# Reading a Nanobody Interface on a NUDIX Domain-Containing Protein

The target is a NUDIX domain-containing protein from Eubacteriales, and the binder is a nanobody.

Target sequence: MNRHFTVSIYVVNNNRVLLHKHKKAQILLPVGGHIELNELPEETAKREALEETGIEIELYDIDSLKDKNIDNEREKVLINPIHTIWGEIEKGHEHIDFVFYATSMTDELRPQEDESLNLRWYSEKELKEIKDHLLKDVYYMAQEAIELCRCKKK

Starting nanobody, our first parent sequence: QVQLQESGGGLVQAGGSLRLSCAVSGSSIRDLTIDWYRQAPGKQRELVASLNIFGQTNYADSVKGRFTITRDNAKNTVYLQMNSLKPEDTAVYYCHAILLAGSFRHDYREYWGQGTQVTVSS

Predicted starting complex, target first:
Amino acid sequence: MNRHFTVSIYVVNNNRVLLHKHKKAQILLPVGGHIELNELPEETAKREALEETGIEIELYDIDSLKDKNIDNEREKVLINPIHTIWGEIEKGHEHIDFVFYATSMTDELRPQEDESLNLRWYSEKELKEIKDHLLKDVYYMAQEAIELCRCKKK
Amino acid sequence: QVQLQESGGGLVQAGGSLRLSCAVSGSSIRDLTIDWYRQAPGKQRELVASLNIFGQTNYADSVKGRFTITRDNAKNTVYLQMNSLKPEDTAVYYCHAILLAGSFRHDYREYWGQGTQVTVSS
């Protein structure tokens, strides 16, 4: 049994969500990657977004214990993923994916030199136009991210 | 485990046609992005044609309008139809597949066929 922990991040700016076309698979995906040894999921989400897009993000916190001021010197409440998904690529190789939504202050993309260059922002309308060429969960979560991040602006 | 078996290579005169086949076992081709790559002597391996899980295709500029990638789900086989062949199309052609993990797409598996020689004579 080989179980990996990963993050996926749907980054929203100006009612548009950031997707990239996976170079080898040629399908649209959110940014993300494996959680490294000794990283918190929040740290992975911010690191992967910065490396892949050049953008600093603020993670969406839907309803967490952070508002209850229960942090202490040894423990902090973390931002919850919006969704957590188990998957299996092949027998004995599993992933637990923590799905985060996030906002950014800028839509200016500056990926690191060695990262993929097929990044693009998609509006709700554009996502709908290409729905048949998106994985069902990517379509749902991309739309939900736009909706939730729009509503959160208060 | 996914395995890829190419066939259909050979010698053909310039202007002729050839169809390569890539038979897939161990997975449905509906779950795979299937590509054709080629490598000419002394050159780097290059992407020729790609067919993703949604049926969208992409072609190298050098083959657009001449080559067509298709699939037959019932036979679990991908084809590369090569028309109007030129001597510069001479290469070993490789079938290549990408299998993405269900919910996590940043970890994937790559599979390569053994290659089939295509030689286009003047």
């Amino acid at each position: 049994m080989n179980r990996h922990f990963t993050v996926s991040i749907y980054v929203v700016n100006n009612n548009r969500v950031l997707l990239h076309k996976h170079k080898k698979a040629q399908i649209l995906l959110p940014v993300g990657g494996h959680i490294e040894l000794n990283e918190l999921p929040e740290e992975t989400a911010k690191r992967e977004a910065l490396e892949e897009t050049g953008i600093e993000i603020e993670l969406y916190d839907i309803d967490s214990l952070k508002d209850k001021n229960i942090d202490n010197e040894r423990e902090k409440v973390l931002i919850n993923p919006i969704h957590t998904i188990w998957g299996e690529i092949e027998k004995g190789h599993e992933h637990i994916d923590f799905v985060f939504y996030a906002t950014s202050m800028t839509d200016e993309l500056r990926p690191q030199e060695d990262e993929s260059l097929n990044l693009r922002w998609y509006s709700e309308k554009e996502l709908k136009e290409i729905k048949d060429h998106l994985l069902k969960d990517v379509y749902y979560m991309a739309q939900e991210a736009i909706e939730l991040c729009r509503c959160k602006k208060k | 485990q996914v395995q890829l078996q190419e066939s259909g290579g050979g010698l053909v005169q310039a202007g002729g046609s050839l169809r390569l086949s890539c038979a897939v076992s161990g997975s449905s081709i509906r779950d795979l992005t299937i590509d054709w790559y080629r490598q000419a002597p002394g050159k780097q391996r290059e992407l020729v044609a790609s067919l993703n899980i949604f049926g969208q295709t992409n072609y190298a500029d050098s083959v657009k309008g001449r080559f067509t990638i298709t699939r037959d789900n019932a036979k679990n086989t991908v084809y590369l139809q090569m028309n109007s062949l030129k001597p510069e199309d001479t290469a070993v052609y490789y079938c290549h597949a990408i299998l993405l993990a269900g919910s996590f797409r940043h970890d994937y598996r790559e599979y390569w066929g053994q290659g089939t020689q295509v030689t286009v004579s003047s």

Both the structures and the verdicts on binding here come from a computational model that scores predicted interfaces; nothing has been measured. Residues are numbered sequentially along each chain, not by an antibody scheme.

## 1. I98V and F104V

Our first variant carries two CDR3 mutations, I98V and F104V, and its predicted binding is stronger than the parent's. V98 keeps the old residue's contacts with target K24 and A25. At 104, the phenylalanine touches target T6, G33, H34, H95 and D97, while the valine keeps only H95. Fewer contacts and a better result: the contacts don't explain this one. Both mutations join the parent sequence.

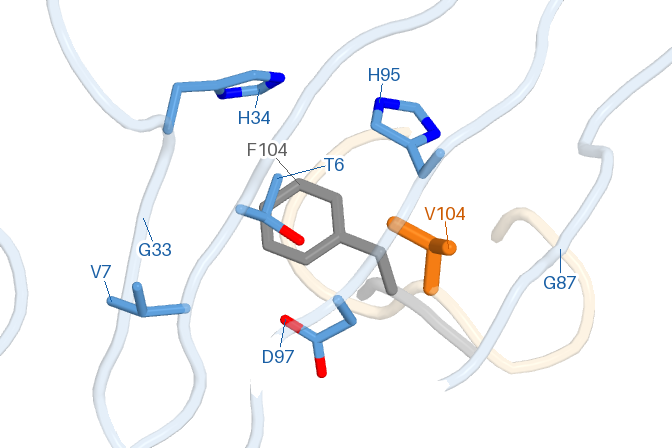
Close-up of F104V, with the old side chain gray, the new one orange, and target residues T6, V7, G33, H34, G87, H95 and D97 blue. Dashes in these pictures mark polar contacts in a single prediction; the description keeps to bonds found in a majority of the models.

## 2. F54V, G102A and Y111G

Now F54V in CDR2 comes with G102A and Y111G in CDR3. This variant comes out behind in the prediction. F54 lies against target I27, H133, L134 and L135; the valine reaches only H133 and L135. Positions 102 and 111 have little contact before or after. The likeliest reason is the smaller hydrophobic surface at 54, though the three mutations aren't separated. The parent sequence stays.

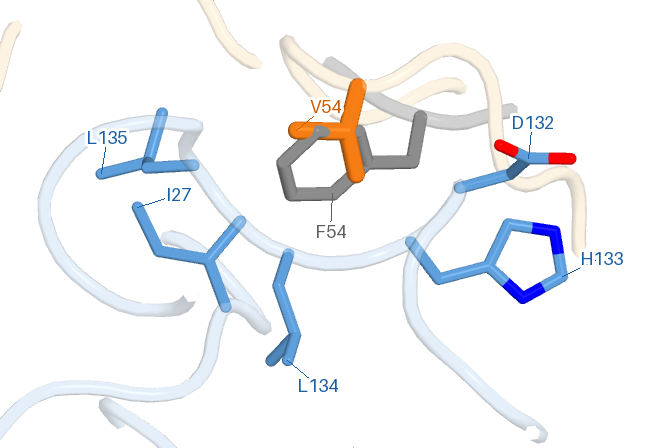
Close-up of F54V, with target residues I27, D132, H133, L134 and L135.

## 3. T33I, V98F and R105D

Here we have T33I in CDR1, and V98F and R105D in CDR3. The modelled interaction gets much weaker. T33 loses its hydrogen bond to the backbone of target A25, and F98 adds contact with H22. R105 begins in a salt bridge with target D137; the aspartate touches I89 instead, and the whole binder settles differently. Reversing the charge at 105 plausibly hurts beside an acidic residue, but the trio shares the blame. We keep the parent.

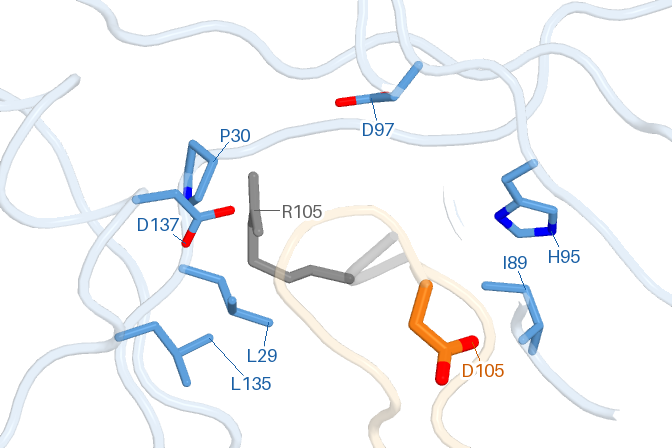
Close-up of R105D, with target residues L29, P30, I89, H95, D97, L135 and D137.

## 4. S50L, N58K and S103K

This variant combines S50L and N58K in CDR2 with S103K in CDR3, and it is favored by the calculation. L50 now rests against target Q26, which the serine only grazes, and K58 makes slight contact with the same residue. S103 touches target I85; K103 instead meets P30, L135 and V138 and forms a salt bridge with D137. That new charge pair is a reasonable explanation, though no single mutation earns the credit. All three enter the parent sequence.

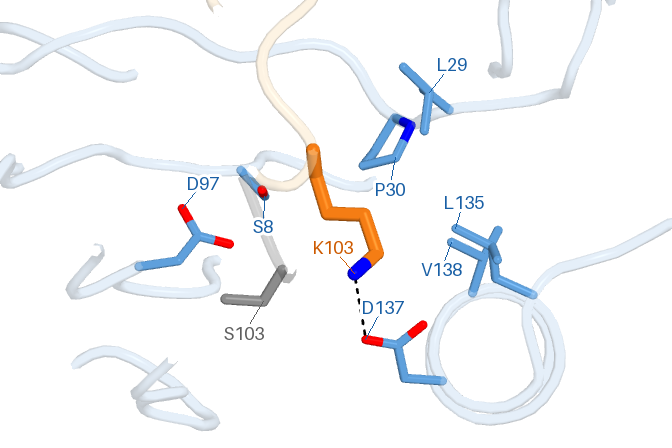
Close-up of S103K, with the old binder laid onto the new pose and target residues S8, L29, P30, D97, L135, D137 and V138.

## 5. F54S and D107T

F54S in CDR2 meets D107T in CDR3, and the pair is predicted to weaken binding badly. S54 gains a hydrogen bond to the backbone of target H133 but gives up I27, L134 and L135. D107 hydrogen-bonds to target H34 and H95; T107 keeps only the H34 bond. A small polar side chain probably can't replace the phenylalanine's hydrophobic contact, although D107T may add to the loss. The parent stands.

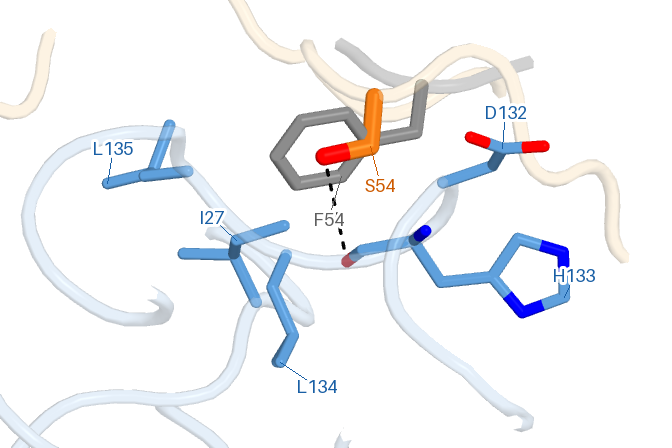
Close-up of F54S, with target residues I27, D132, H133, L134 and L135.

## 6. Q56T and K103E

Next, Q56T in CDR2 and K103E in CDR3: predicted binding is weaker. T56 keeps the hydrogen bond to target H133 but loses the surrounding contact. K103 trades its salt bridge with target D137 for a glutamate of the same charge as that aspartate. Repulsion there is a fair inference, even though R105 swings over to pair with D137 itself. The parent sequence is unchanged.

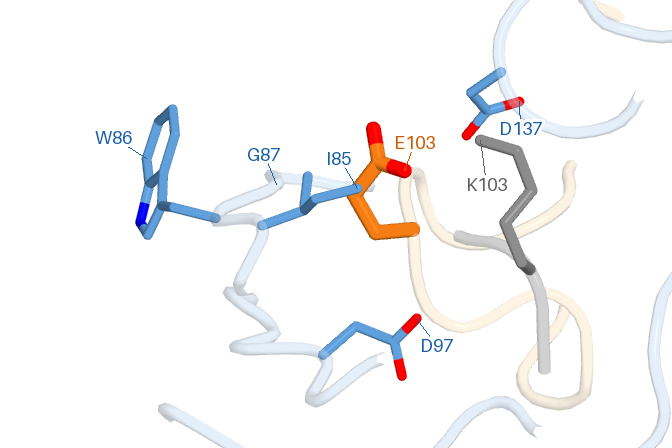
Close-up of K103E, with the old binder laid onto the new pose and target residues I85, W86, G87, D97 and D137.

## 7. R105S

A single CDR3 mutation, R105S, leaves predicted binding about where it was. In the parent, R105 touches target H20, E52 and L117 and forms a salt bridge with E52. The serine drops all of that, keeping only the backbone hydrogen bond to H22, which doesn't depend on the side chain. So the arginine's many contacts seem to add little net benefit in this model. The parent carries on.

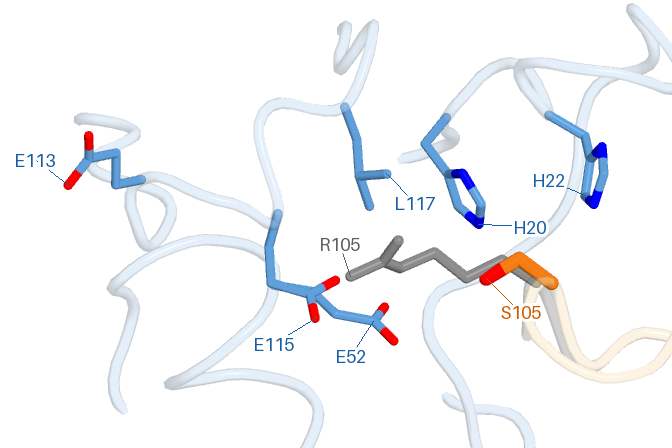
Close-up of R105S, with target residues H20, H22, E52, E113, E115 and L117.

## 8. T33F, N52T and R105N

T33F in CDR1, N52T in CDR2 and R105N in CDR3 go in together, and the calculation strongly disfavors them. F33 spreads over target K24, A25 and Q26 but loses the hydrogen bond to A25's backbone. T52 loses its hydrogen bond to Q26's backbone and its contact with I27. N105 gives up the E52 salt bridge, as R105S does at no real cost. Suspicion therefore falls on the two lost polar anchors, but this variant can't divide the blame. We stay with the parent.

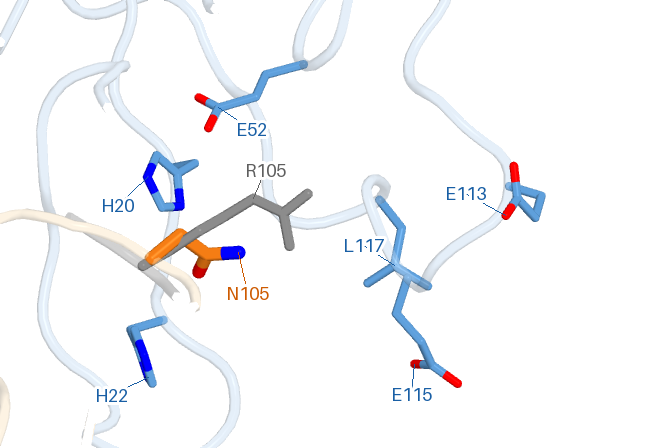
Close-up of R105N, with target residues H20, H22, E52, E113, E115 and L117.

## 9. N52Y, F54I and R109S

Two CDR2 mutations, N52Y and F54I, join R109S in CDR3. This variant falls far behind the parent in the prediction. Y52 still touches target Q26 but has no hydrogen bond to its backbone. I54 keeps only H133, and S109 loses both a salt bridge with target E90 and a hydrogen bond to H93. Hydrophobic and polar contacts disappear together, which fits the size of the drop without ranking the causes. No change to the parent.

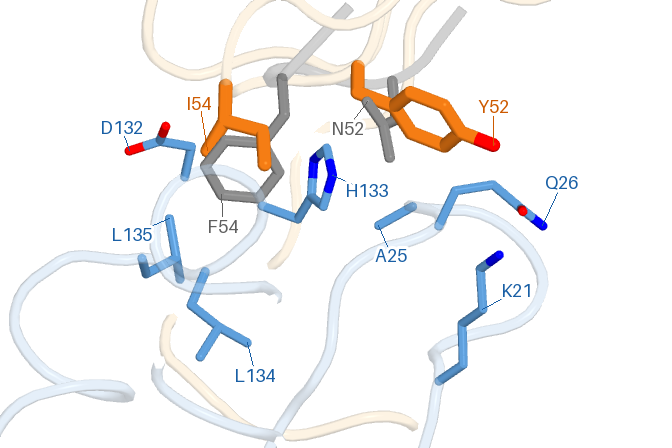
Close-up of F54I and N52Y, with target residues K21, A25, Q26, D132, H133, L134 and L135.

## 10. I53L, Q56K and K103W

I53L and Q56K sit in CDR2, K103W in CDR3, and together they come out behind. L53 keeps its contact with target I27. K56 loses the hydrogen bond to H133 and lies near K21, a target residue of like charge. W103 touches I85, D97 and D137, but a neutral ring can't form the lysine's salt bridge. Either charge effect could contribute. The parent remains.

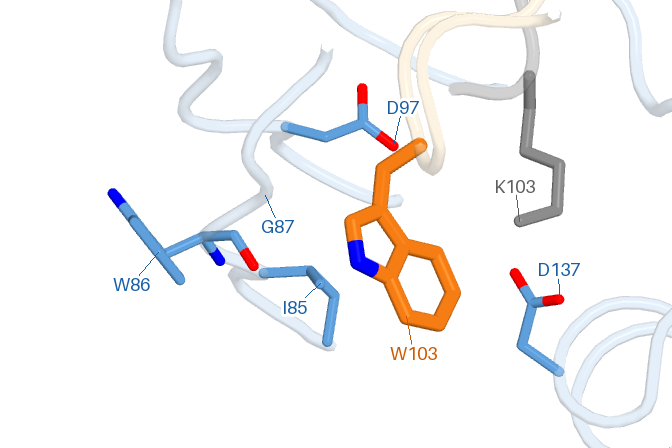
Close-up of K103W, with the old binder laid onto the new pose and target residues I85, W86, G87, D97 and D137.

## 11. L100S and R105N

Both mutations, L100S and R105N, are in CDR3, and the modelled interaction gets weaker. L100 sits among target H22, A25, I27 and L29; the serine only grazes A25 and I27. N105 keeps contact with H20 and L117 but not the E52 salt bridge. Putting a small polar residue in a largely hydrophobic spot is the likelier problem, since losing the arginine costs little in R105S. The parent sequence holds.

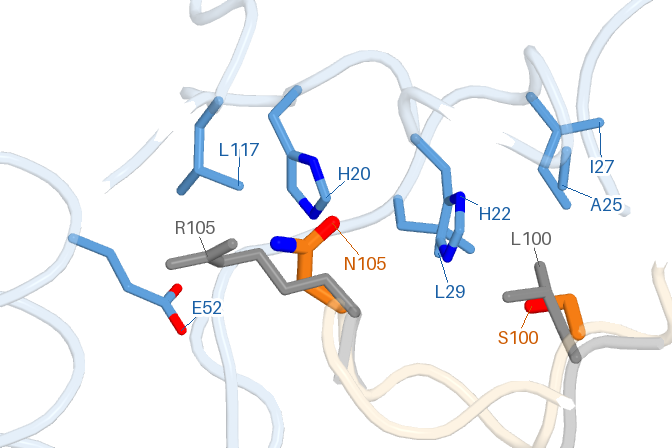
Close-up of R105N and L100S, with target residues H20, H22, A25, I27, L29, E52 and L117.

## 12. H106K

H106K, alone in CDR3, makes essentially no difference to the prediction. Neither the histidine nor the lysine holds a lasting contact with the target, so a flat result is unsurprising. The mutation isn't carried forward.

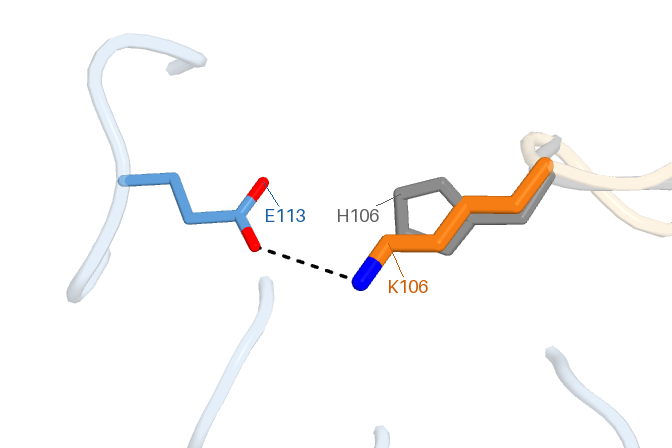
Close-up of H106K, with target residue E113.

## 13. L50N, F54S and R105K

L50N and F54S in CDR2 accompany R105K in CDR3; the variant is disfavored by the calculation. N50 only brushes target Q26. S54 again swaps I27, L134 and L135 for a hydrogen bond to H133's backbone. K105 keeps a positive charge, pairing with target E115 rather than E52. Two hydrophobic side chains turn polar here, a plausible reason for the loss. The parent sequence stays put.

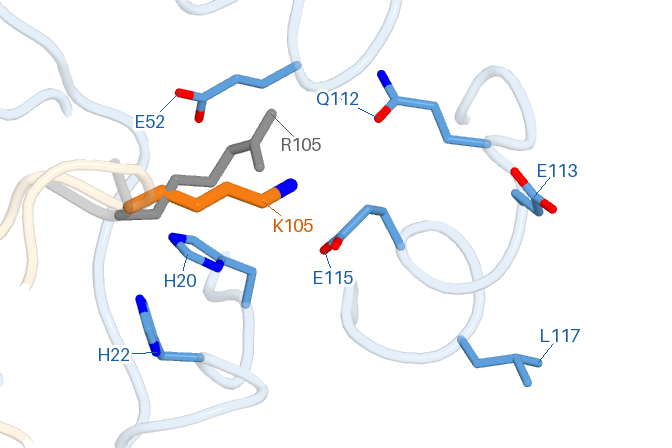
Close-up of R105K, with target residues H20, H22, E52, Q112, E113, E115 and L117.

## 14. R105A

R105A, a lone CDR3 mutation, scarcely moves predicted binding. The alanine loses the arginine's contacts with target H20, E52 and L117, salt bridge included, while the backbone hydrogen bond to H22 survives. As with R105S, the side chain looks dispensable in the model. We keep the arginine.

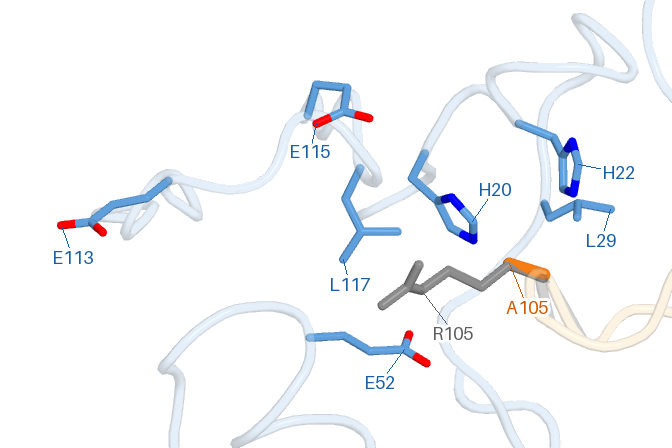
Close-up of R105A, with target residues H20, H22, L29, E52, E113, E115 and L117.

## 15. K103D, V104I and Y108I

Three CDR3 mutations, K103D, V104I and Y108I, give weaker predicted binding. D103 puts a negative charge near target D137, where the lysine forms a salt bridge. I104 moves from T6 and G33 to H95, while I108 keeps the tyrosine's contacts with H22 and K24. The binder also shifts as a whole. Like charges at 103 offer the simplest explanation, not a proven one. The parent survives.

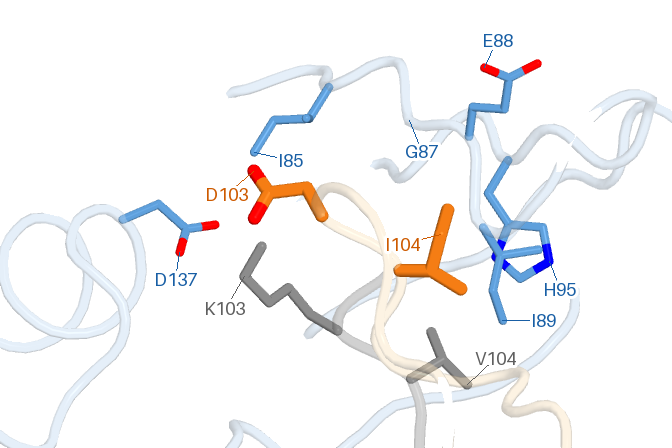
Close-up of K103D and V104I, with the old binder laid onto the new pose and target residues I85, G87, E88, I89, H95 and D137.

## 16. A101L

A101L is a single mutation in CDR3, and it is predicted to strengthen binding. Alanine and leucine both rest against target I89, but leucine offers more hydrophobic surface, which probably helps. That holds even though D107 loses a hydrogen bond to H95 and R109 one to H93. With nothing else changed, the gain belongs to this mutation, and L101 joins the parent sequence.

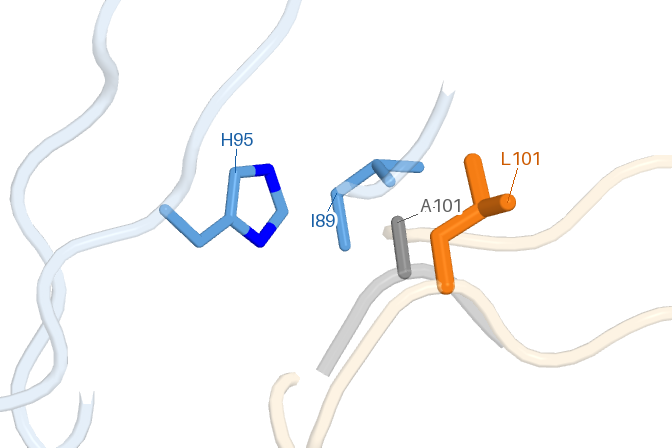
Close-up of A101L, with target residues I89 and H95.

## 17. L50S, K103Y and V104S

L50S in CDR2 joins K103Y and V104S in CDR3, and the variant comes out behind. S50 only skims target Q26. Y103 hydrogen-bonds to D137 but lacks the lysine's positive charge, and S104 keeps G33 while losing T6 and G32. Lost charge and lost hydrophobic surface both fit the result. The parent sequence holds its place.

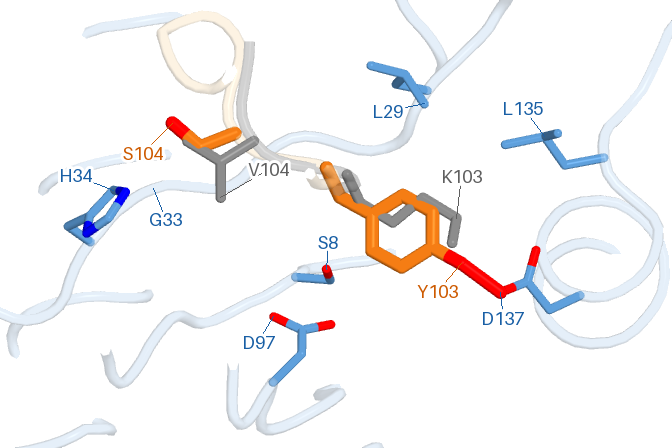
Close-up of K103Y and V104S, with target residues S8, L29, G33, H34, D97, L135 and D137.

## The best design

The overall best is the A101L variant, which also carries I98V, F104V, S50L, N58K and S103K. Its predicted binding is far stronger than the starting nanobody's.

Final nanobody: QVQLQESGGGLVQAGGSLRLSCAVSGSSIRDLTIDWYRQAPGKQRELVALLNIFGQTKYADSVKGRFTITRDNAKNTVYLQMNSLKPEDTAVYYCHAVLLLGKVRHDYREYWGQGTQVTVSS

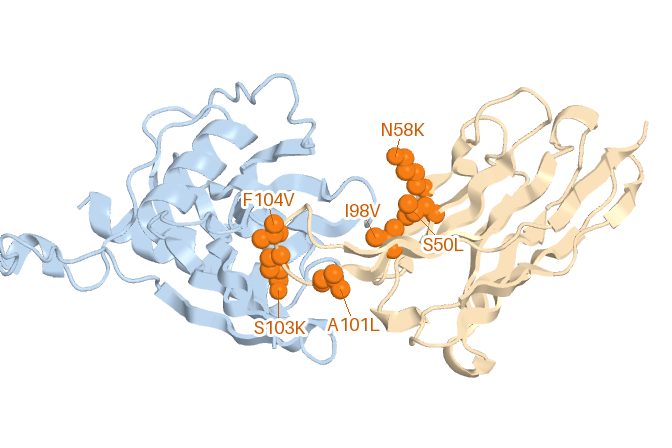
The whole final complex, with the target pale blue, the binder pale orange, and the side chains that differ from the start shown as orange spheres.

## What this target wants from a binder

The predictions favor a hydrophobic core with polar anchors around it. Position 54 wants a large aromatic: F54 covers target I27, H133, L134 and L135, and every variant with valine, serine or isoleucine there does worse, though always in company. Leucine suits 100, beside A25 and I27, and 101, against I89; only the 101 gain is isolated. Leucine at 50 also looks useful, with the same doubt about its partners.

Position 103 wants a positive charge facing D137. Glutamate, aspartate, tryptophan and tyrosine all appear in weaker variants, so acidic residues are the first thing to avoid there. T33 and N52 are best left alone, since their hydrogen bonds to the backbones of A25 and Q26 vanish in variants that fall far behind. Keeping Q56, D107 and R109 is also prudent, though none is tested alone.

Valine at 104 sits in a stronger variant than phenylalanine does, for reasons the contacts don't show. Position 105 is forgiving: serine and alanine are neutral, while aspartate appears only in a much weaker combination. Position 106 tolerates lysine. The broader lesson is that a long list of contacts doesn't guarantee a large predicted contribution.